Engineer: The target is a CFEM domain-containing protein from Saprochaete ingens, possibly a single domain of it: MKFVSLVSLTALSSFSFVAAQIPSCAYSCLGQFQQDAASTGCGAYVAANYPCFCAHRNNFGNSINCVNTACSGGDAQAAISVMLGRC

The starting design is a 92-residue minibinder: SAAAERARSREFAYRKADRLQEGNAAYIERKMEAARTPEERERAIEEIDRVLDRNIAEMREEAERRFSPENAARVTRFLNMVKFIMIVQLLP

Modelled complex:
Amino acid sequence: MKFVSLVSLTALSSFSFVAAQIPSCAYSCLGQFQQDAASTGCGAYVAANYPCFCAHRNNFGNSINCVNTACSGGDAQAAISVMLGRC
Amino acid sequence: SAAAERARSREFAYRKADRLQEGNAAYIERKMEAARTPEERERAIEEIDRVLDRNIAEMREEAERRFSPENAARVTRFLNMVKFIMIVQLLP
């Protein structure tokens, strides 16, 4: 139902922020994500360094490729959004 | 065997990642909703980062009791990356 879909999209937006989790299909990609993060030179995964990781988001191309391979369309987009969408 | 332990430690890591995310979701929401200014948001993110570090330290200690040093280190590095992803979602 198209009108029900609009309500669902609003609820999904709220749900995504509050319950945003890394989809399990992307867990196998976290090793690549660690490698990409290491290539940035930003140091440890602490709040002070997270803007640095976001400034080097282009370093995460291999992670995005891993996610697109391991997850299907909608799940792949959700995983990428969770991993880097708020940068 | 070593392969069996590695598989068990991976399953442990996945369960702890779910726990880290699900167990803190409401707390994170409340902290971020309470932050009204950019400065308050920055402080909230720093506090959340510290809380997640404490959660991971407890999970690391549990992993060190159950697994070899190599596998416990793998679990810890994995959970630190999960924390990184959780924090990145909070940035403006």

What is the site like?

Analyst: It combines helices and loops. The target offers aromatic Y27, F33, Y45, Y50 and F53, aliphatic I22, L30 and V82, and polar Q21, Q34 and R86. The binder meets them mainly with helices 1 and 3. All structures and binding effects here are calculated, and only experiments could confirm them.

Engineer: What does F84L in the binder's helix 3 do?

Analyst: It makes a far poorer predicted binder. F84 sits among the target's F33, Y45, Y50, F53 and F60, whereas the leucine design cannot be placed reliably. Leucine probably lacks the size and flat face to suit this aromatic cluster.

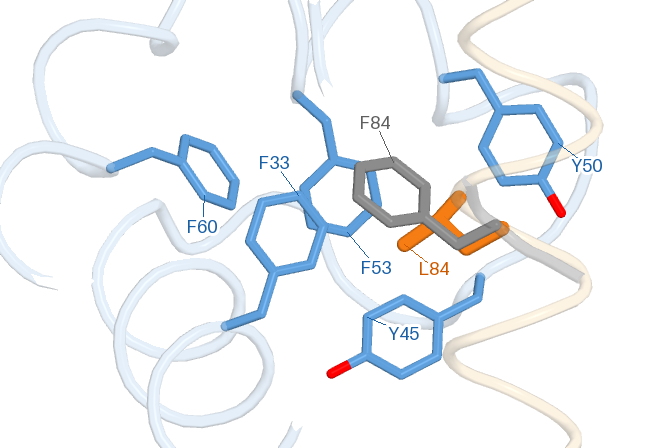
F84L overlaid on the earlier pose, with the old side chain gray, the new one orange, and target F33, Y45, Y50, F53 and F60 blue. The close-ups each come from a single predicted structure, whose polar contacts are dashed; only those that persist from model to model count as bonds in the text.

Engineer: What about reversing a charge on that helix with R77E?

Analyst: Predicted binding is improved, and this design becomes the incumbent. Arginine hydrogen-bonds to target Q34 through its backbone, while glutamate uses its side chain and also rests against Q34. The binder shifts, so its A17, D18 and Q21 gain contacts with target Y27, and its D49 leaves target V46 and A47. The benefit could come from either the local contact or the shift.

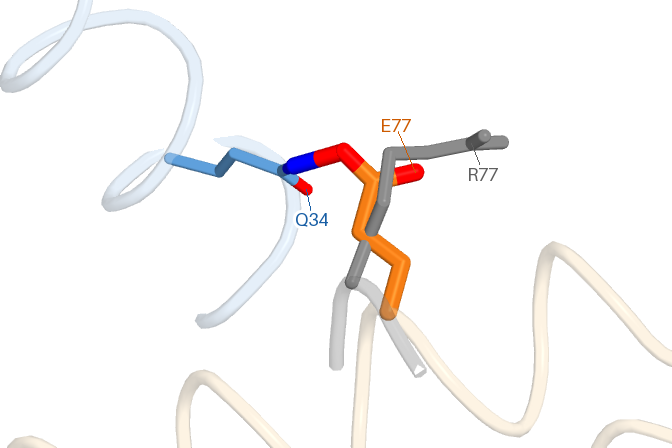
R77E beside target Q34.

Engineer: How does A17M in helix 1 compare with that incumbent?

Analyst: It is predicted to bind more weakly. Alanine touches target Y27, and methionine reaches L30 as well. However, binder Q21 and F78 lose contact with Y27, and binder V82 with target I22, suggesting that the extra bulk disturbs its neighbours.

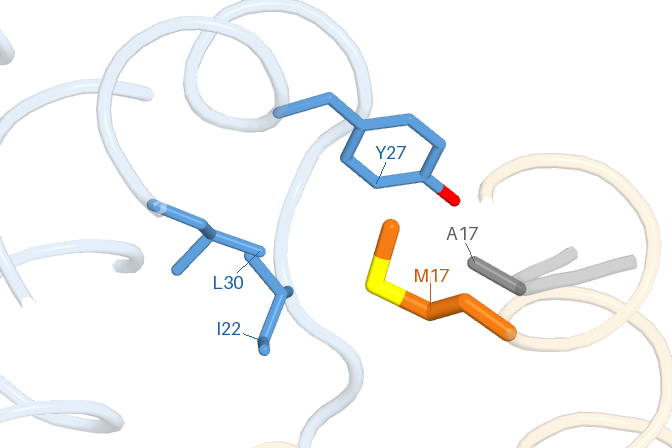
A17M with target I22, Y27 and L30.

Engineer: And D18V, one position along?

Analyst: That is expected to reduce affinity greatly. Aspartate lies against target Y27 and hydrogen-bonds to it, while valine finds no lasting contact and the binder moves. The carboxylate probably helps hold helix 1 in place.

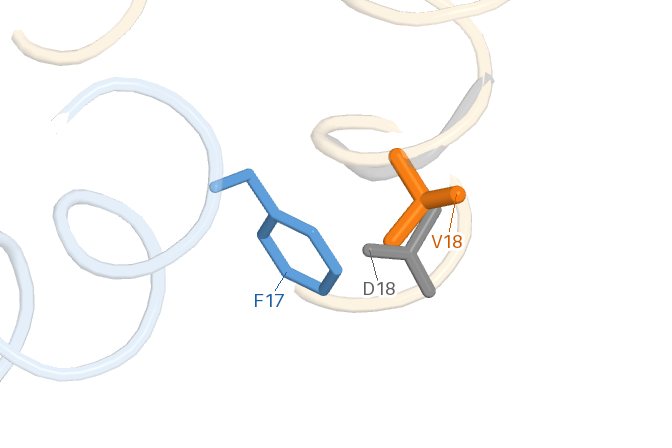
D18V with target F17, the old binder overlaid on the new pose.

Engineer: What happens with the polar replacement A17Q?

Analyst: Predicted binding is sharply reduced. Alanine fits against target Y27, but glutamine yields no dependable arrangement to inspect. Taken with methionine, this suggests there is little room for a long side chain, polar or not.

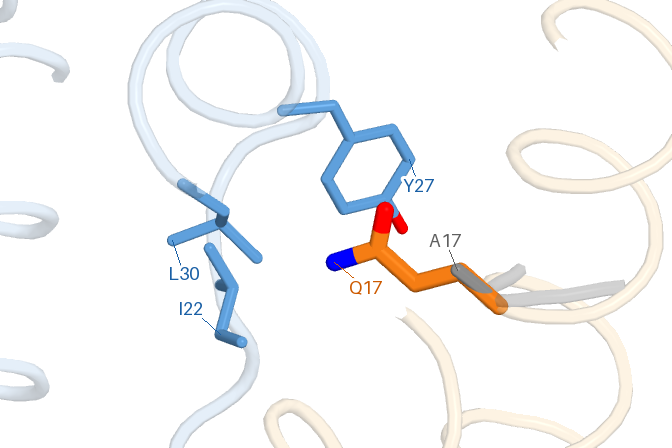
A17Q overlaid on the earlier pose, with target I22, Y27 and L30.

Engineer: What does Q21A do in the binder's helix 1?

Analyst: The design is predicted to bind far more weakly. The binder's glutamine nestles against target Q21 and I22, and hydrogen-bonds to target Y27, to the I22 backbone and, through its own backbone, to target Q21. Alanine sustains none of this, presumably because it is short and nonpolar.

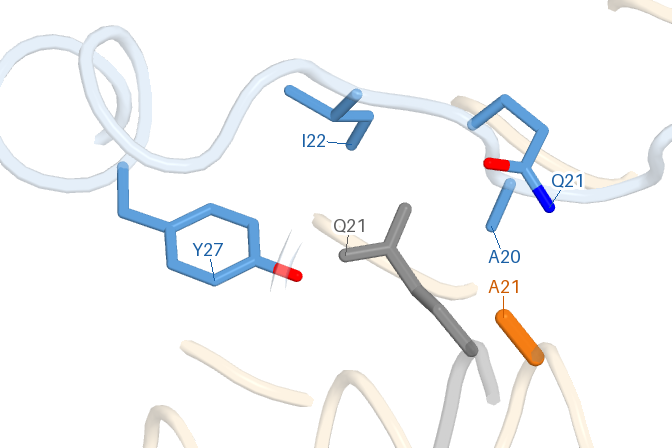
Binder Q21A with target A20, Q21, I22 and Y27.

Engineer: How about Q89F, near the end of helix 3?

Analyst: It is a much poorer predicted binder. Glutamine touches target V82 and hydrogen-bonds to its backbone. Phenylalanine instead meets target F33, M83, L84 and C87, while binder V82, F84 and V88 lose some packing. The new hydrophobic contacts apparently cannot repay those losses.

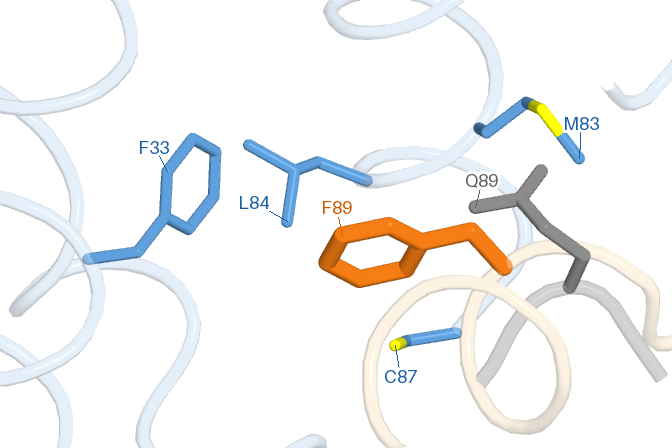
Q89F with target F33, M83, L84 and C87, the old binder overlaid on the new pose.

Engineer: Back in the binder's helix 1, what comes of Q21H?

Analyst: Predicted binding is reduced. Histidine still touches target Q21, but lacks glutamine's hydrogen bonds and its contact with target I22. Polarity alone seems insufficient, as the ring presents its donors and acceptors in different places.

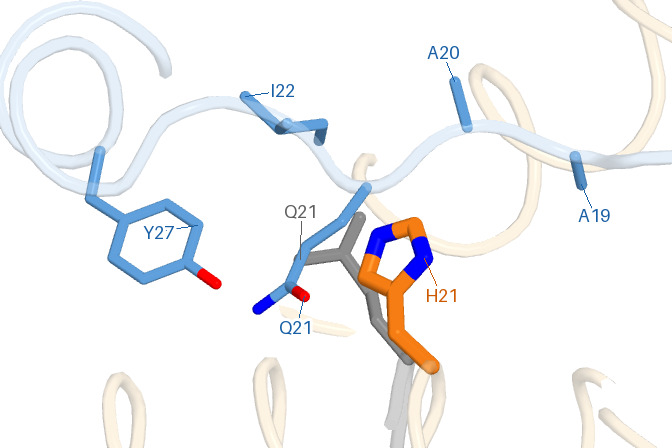
Binder Q21H with target A19, A20, Q21, I22 and Y27.

Engineer: What is the effect of L90A at the end of helix 3?

Analyst: It is expected to reduce affinity severely. Leucine leans on target F17 in the incumbent, and with alanine the binder's placement becomes uncertain. Lost hydrophobic contact may contribute, though it hardly explains so large an effect.

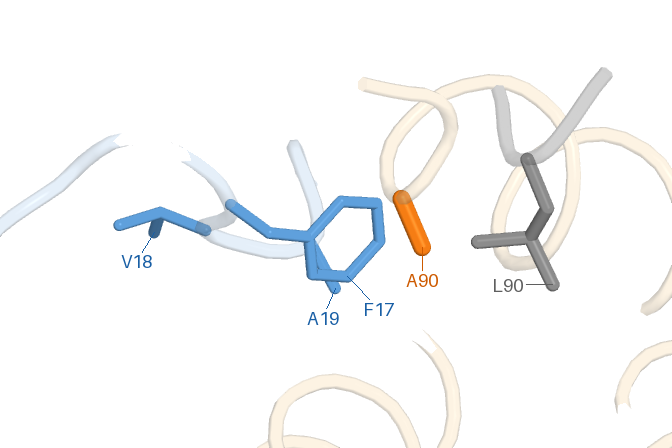
L90A overlaid on the earlier pose, with target F17, V18 and A19.

Engineer: And M81Y, earlier in that helix?

Analyst: That design is a far poorer predicted binder. Methionine lies among target L30, F33, Q34 and Y45, and no trustworthy complex emerges with tyrosine. A rigid ring with a hydroxyl may be too bulky for that space.

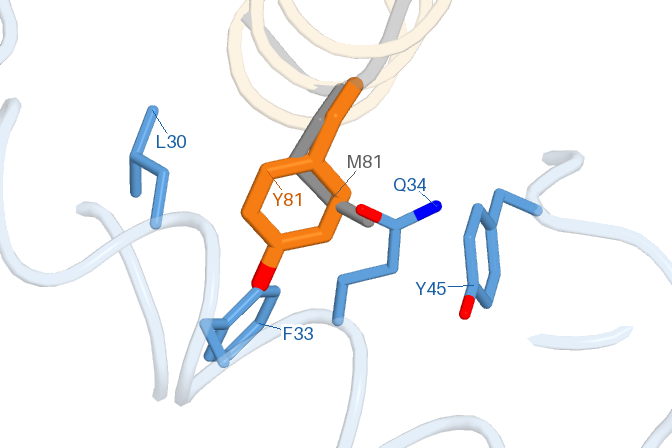
M81Y overlaid on the earlier pose, with target L30, F33, Q34 and Y45.

Engineer: What about M81L at the same position?

Analyst: It is predicted to bind more tightly, so the incumbent now carries R77E and M81L. Leucine keeps methionine's target partners, L30, F33, Q34 and Y45, while binder V88 trades packing against target R86 for a backbone hydrogen bond. Leucine may fill the same space with less flexibility to lose, although the contacts alone don't settle that.

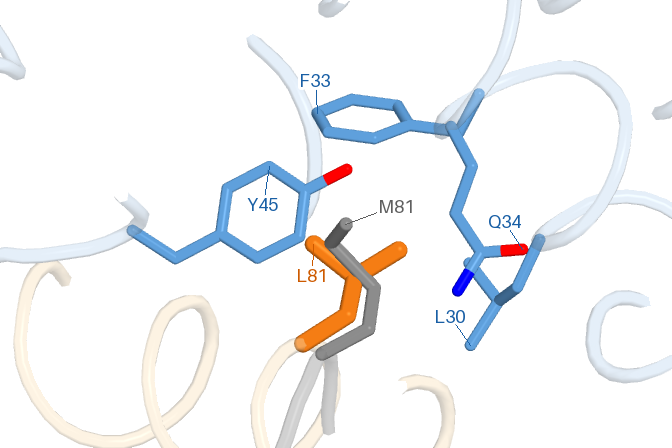
M81L with target L30, F33, Q34 and Y45.

Engineer: How does Y14F in helix 1 fare against this incumbent?

Analyst: Predicted binding is greatly reduced. Either ring rests on target Y27, but phenylalanine loses the hydrogen bond to the backbone of target S28, and the binder repositions. The replacement removes only a hydroxyl, which points to that group as an anchor.

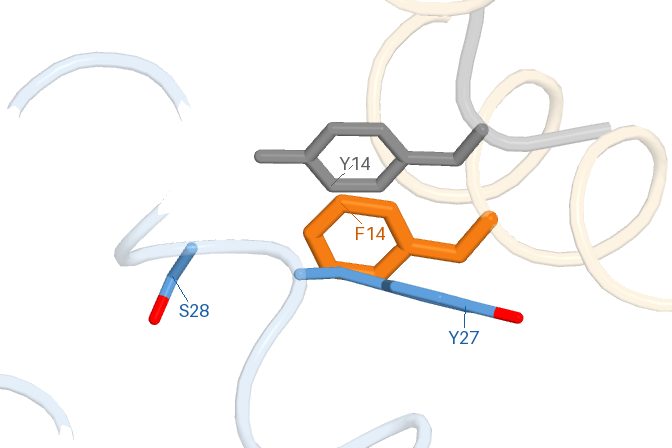
Y14F beside target Y27 and S28.

Engineer: What does V88I do in helix 3?

Analyst: Predicted binding is essentially unchanged, and the incumbent keeps valine. Both residues contact target Y50 and hydrogen-bond through their backbone to target R86, so the added carbon seems tolerated without contributing anything.

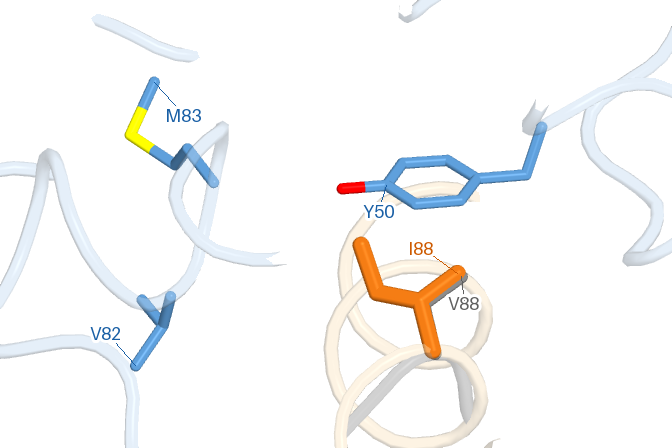
V88I with target Y50, V82 and M83.

Engineer: And the binder's V82N, also in helix 3?

Analyst: It is predicted to bind much more weakly. Valine sits against target I22, while the asparagine design has no well-defined placement. An amide is probably a poor match for that hydrocarbon surface, which offers it no hydrogen bonds.

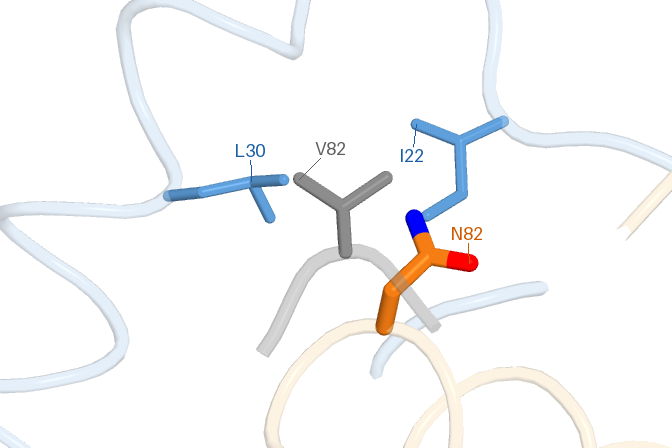
Binder V82N overlaid on the earlier pose, with target I22 and L30.

Engineer: Where does Q89Y leave the design?

Analyst: It is a far poorer predicted binder. Tyrosine touches target A20 and V82 but gives up glutamine's hydrogen bond to the V82 backbone. The binder shifts and sheds contacts elsewhere. Both aromatic replacements lose that bond, which suggests the amide matters more than added surface.

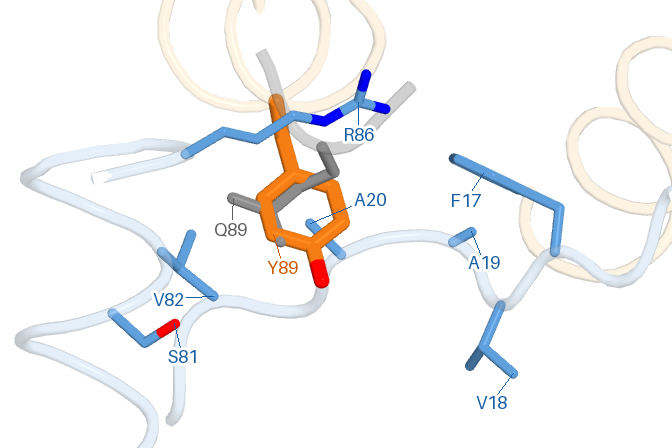
Q89Y with nearby target residues, including A20, S81, V82 and R86.

Engineer: What happens with V82F in the binder?

Analyst: It is expected to reduce affinity. Phenylalanine keeps valine's contact with target I22 and adds target Y27 and L30, but binder Q21 and V88 lose their backbone hydrogen bonds. Alongside the asparagine result, this implies a need for something both nonpolar and compact.

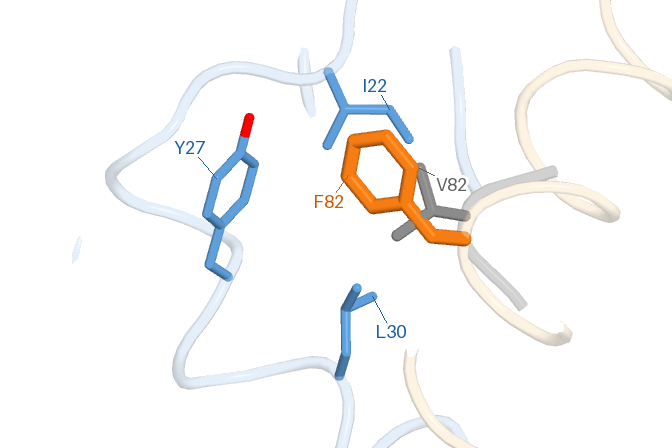
Binder V82F with target I22, Y27 and L30.

Engineer: How about a larger ring, with F84W?

Analyst: Predicted binding is strongly reduced. Phenylalanine contacts target Y45, V46, Y50 and F53, whereas tryptophan retains only Y45 and V46. Binder Q89 also moves its hydrogen bond from the backbone of target V82 to that of A20. Given the leucine result too, this pocket appears selective for size and shape.

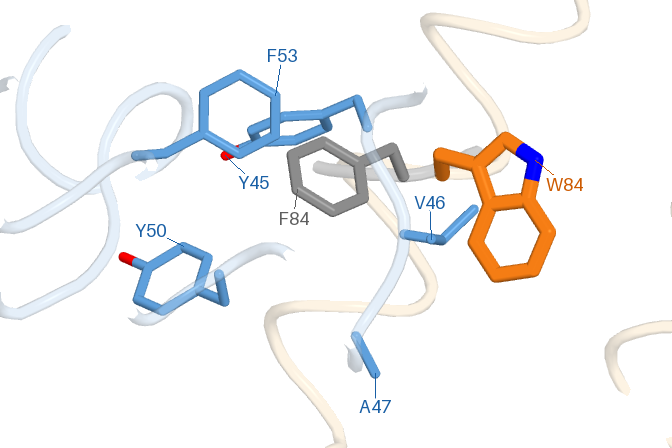
F84W with target Y45, V46, A47, Y50 and F53.

Engineer: And Q21L in the binder's helix 1?

Analyst: That design is predicted to bind far more weakly. Leucine only grazes target I22 and Y27, glutamine's hydrogen bonds disappear, and the binder moves. Alanine, histidine and leucine all point to a need for glutamine's particular reach and amide geometry.

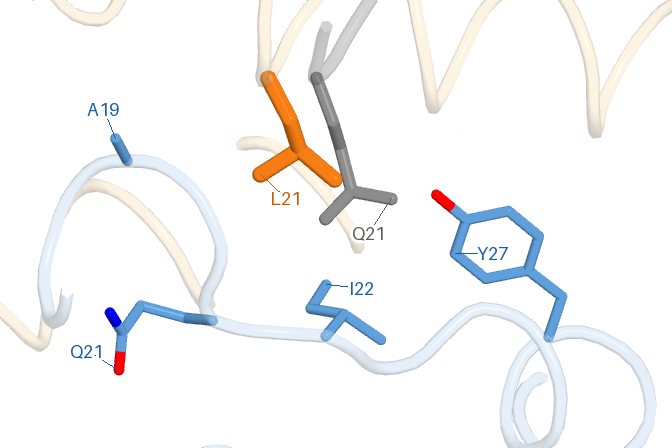
Binder Q21L with target A19, Q21, I22 and Y27.

Engineer: Which design is best overall?

Analyst: The one carrying R77E and M81L is a far better predicted binder than the start, with a confidently modelled interface: SAAAERARSREFAYRKADRLQEGNAAYIERKMEAARTPEERERAIEEIDRVLDRNIAEMREEAERRFSPENAARVTEFLNLVKFIMIVQLLP

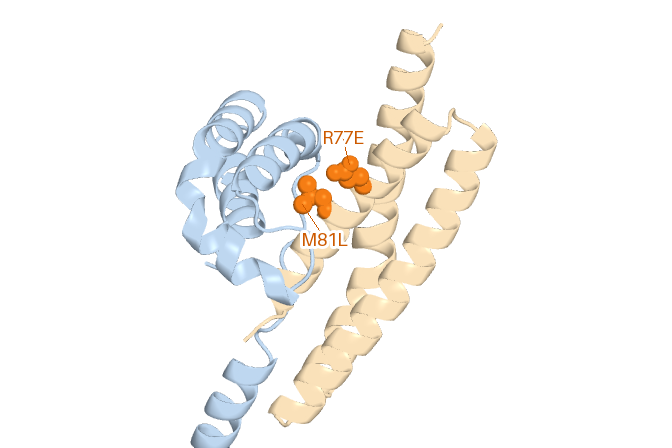
The whole final complex, with the target pale blue, the binder pale orange, and the R77E and M81L side chains as orange spheres.

Engineer: What does this target want from a binder?

Analyst: The predictions favor a closely fitted hydrophobic face on helix 3. That means leucine at binder position 81 against target L30, F33 and Y45, compact valine at 82 against target I22, and phenylalanine at 84 among target Y45, Y50 and F53. Binder position 88 accepts valine or isoleucine, and 90 prefers leucine to alanine. Binder F78, I85 and L91 add packing, though no replacement tests them.

Around that face, the predictions favor precise hydrogen bonds: binder Y14 to the backbone of target S28, binder D18 and Q21 to target Y27, and binder Q21 and Q89 to the backbones of target I22 and V82, respectively. Glutamate is preferred to arginine at binder position 77.

In the binder, they argue against long side chains at 17, aromatic rings at 81, 82 or 89, a polar residue at 82, resizing 84, and removing those hydrogen-bonding groups. A side chain that touches more of the target can still reduce predicted affinity when established contacts are lost.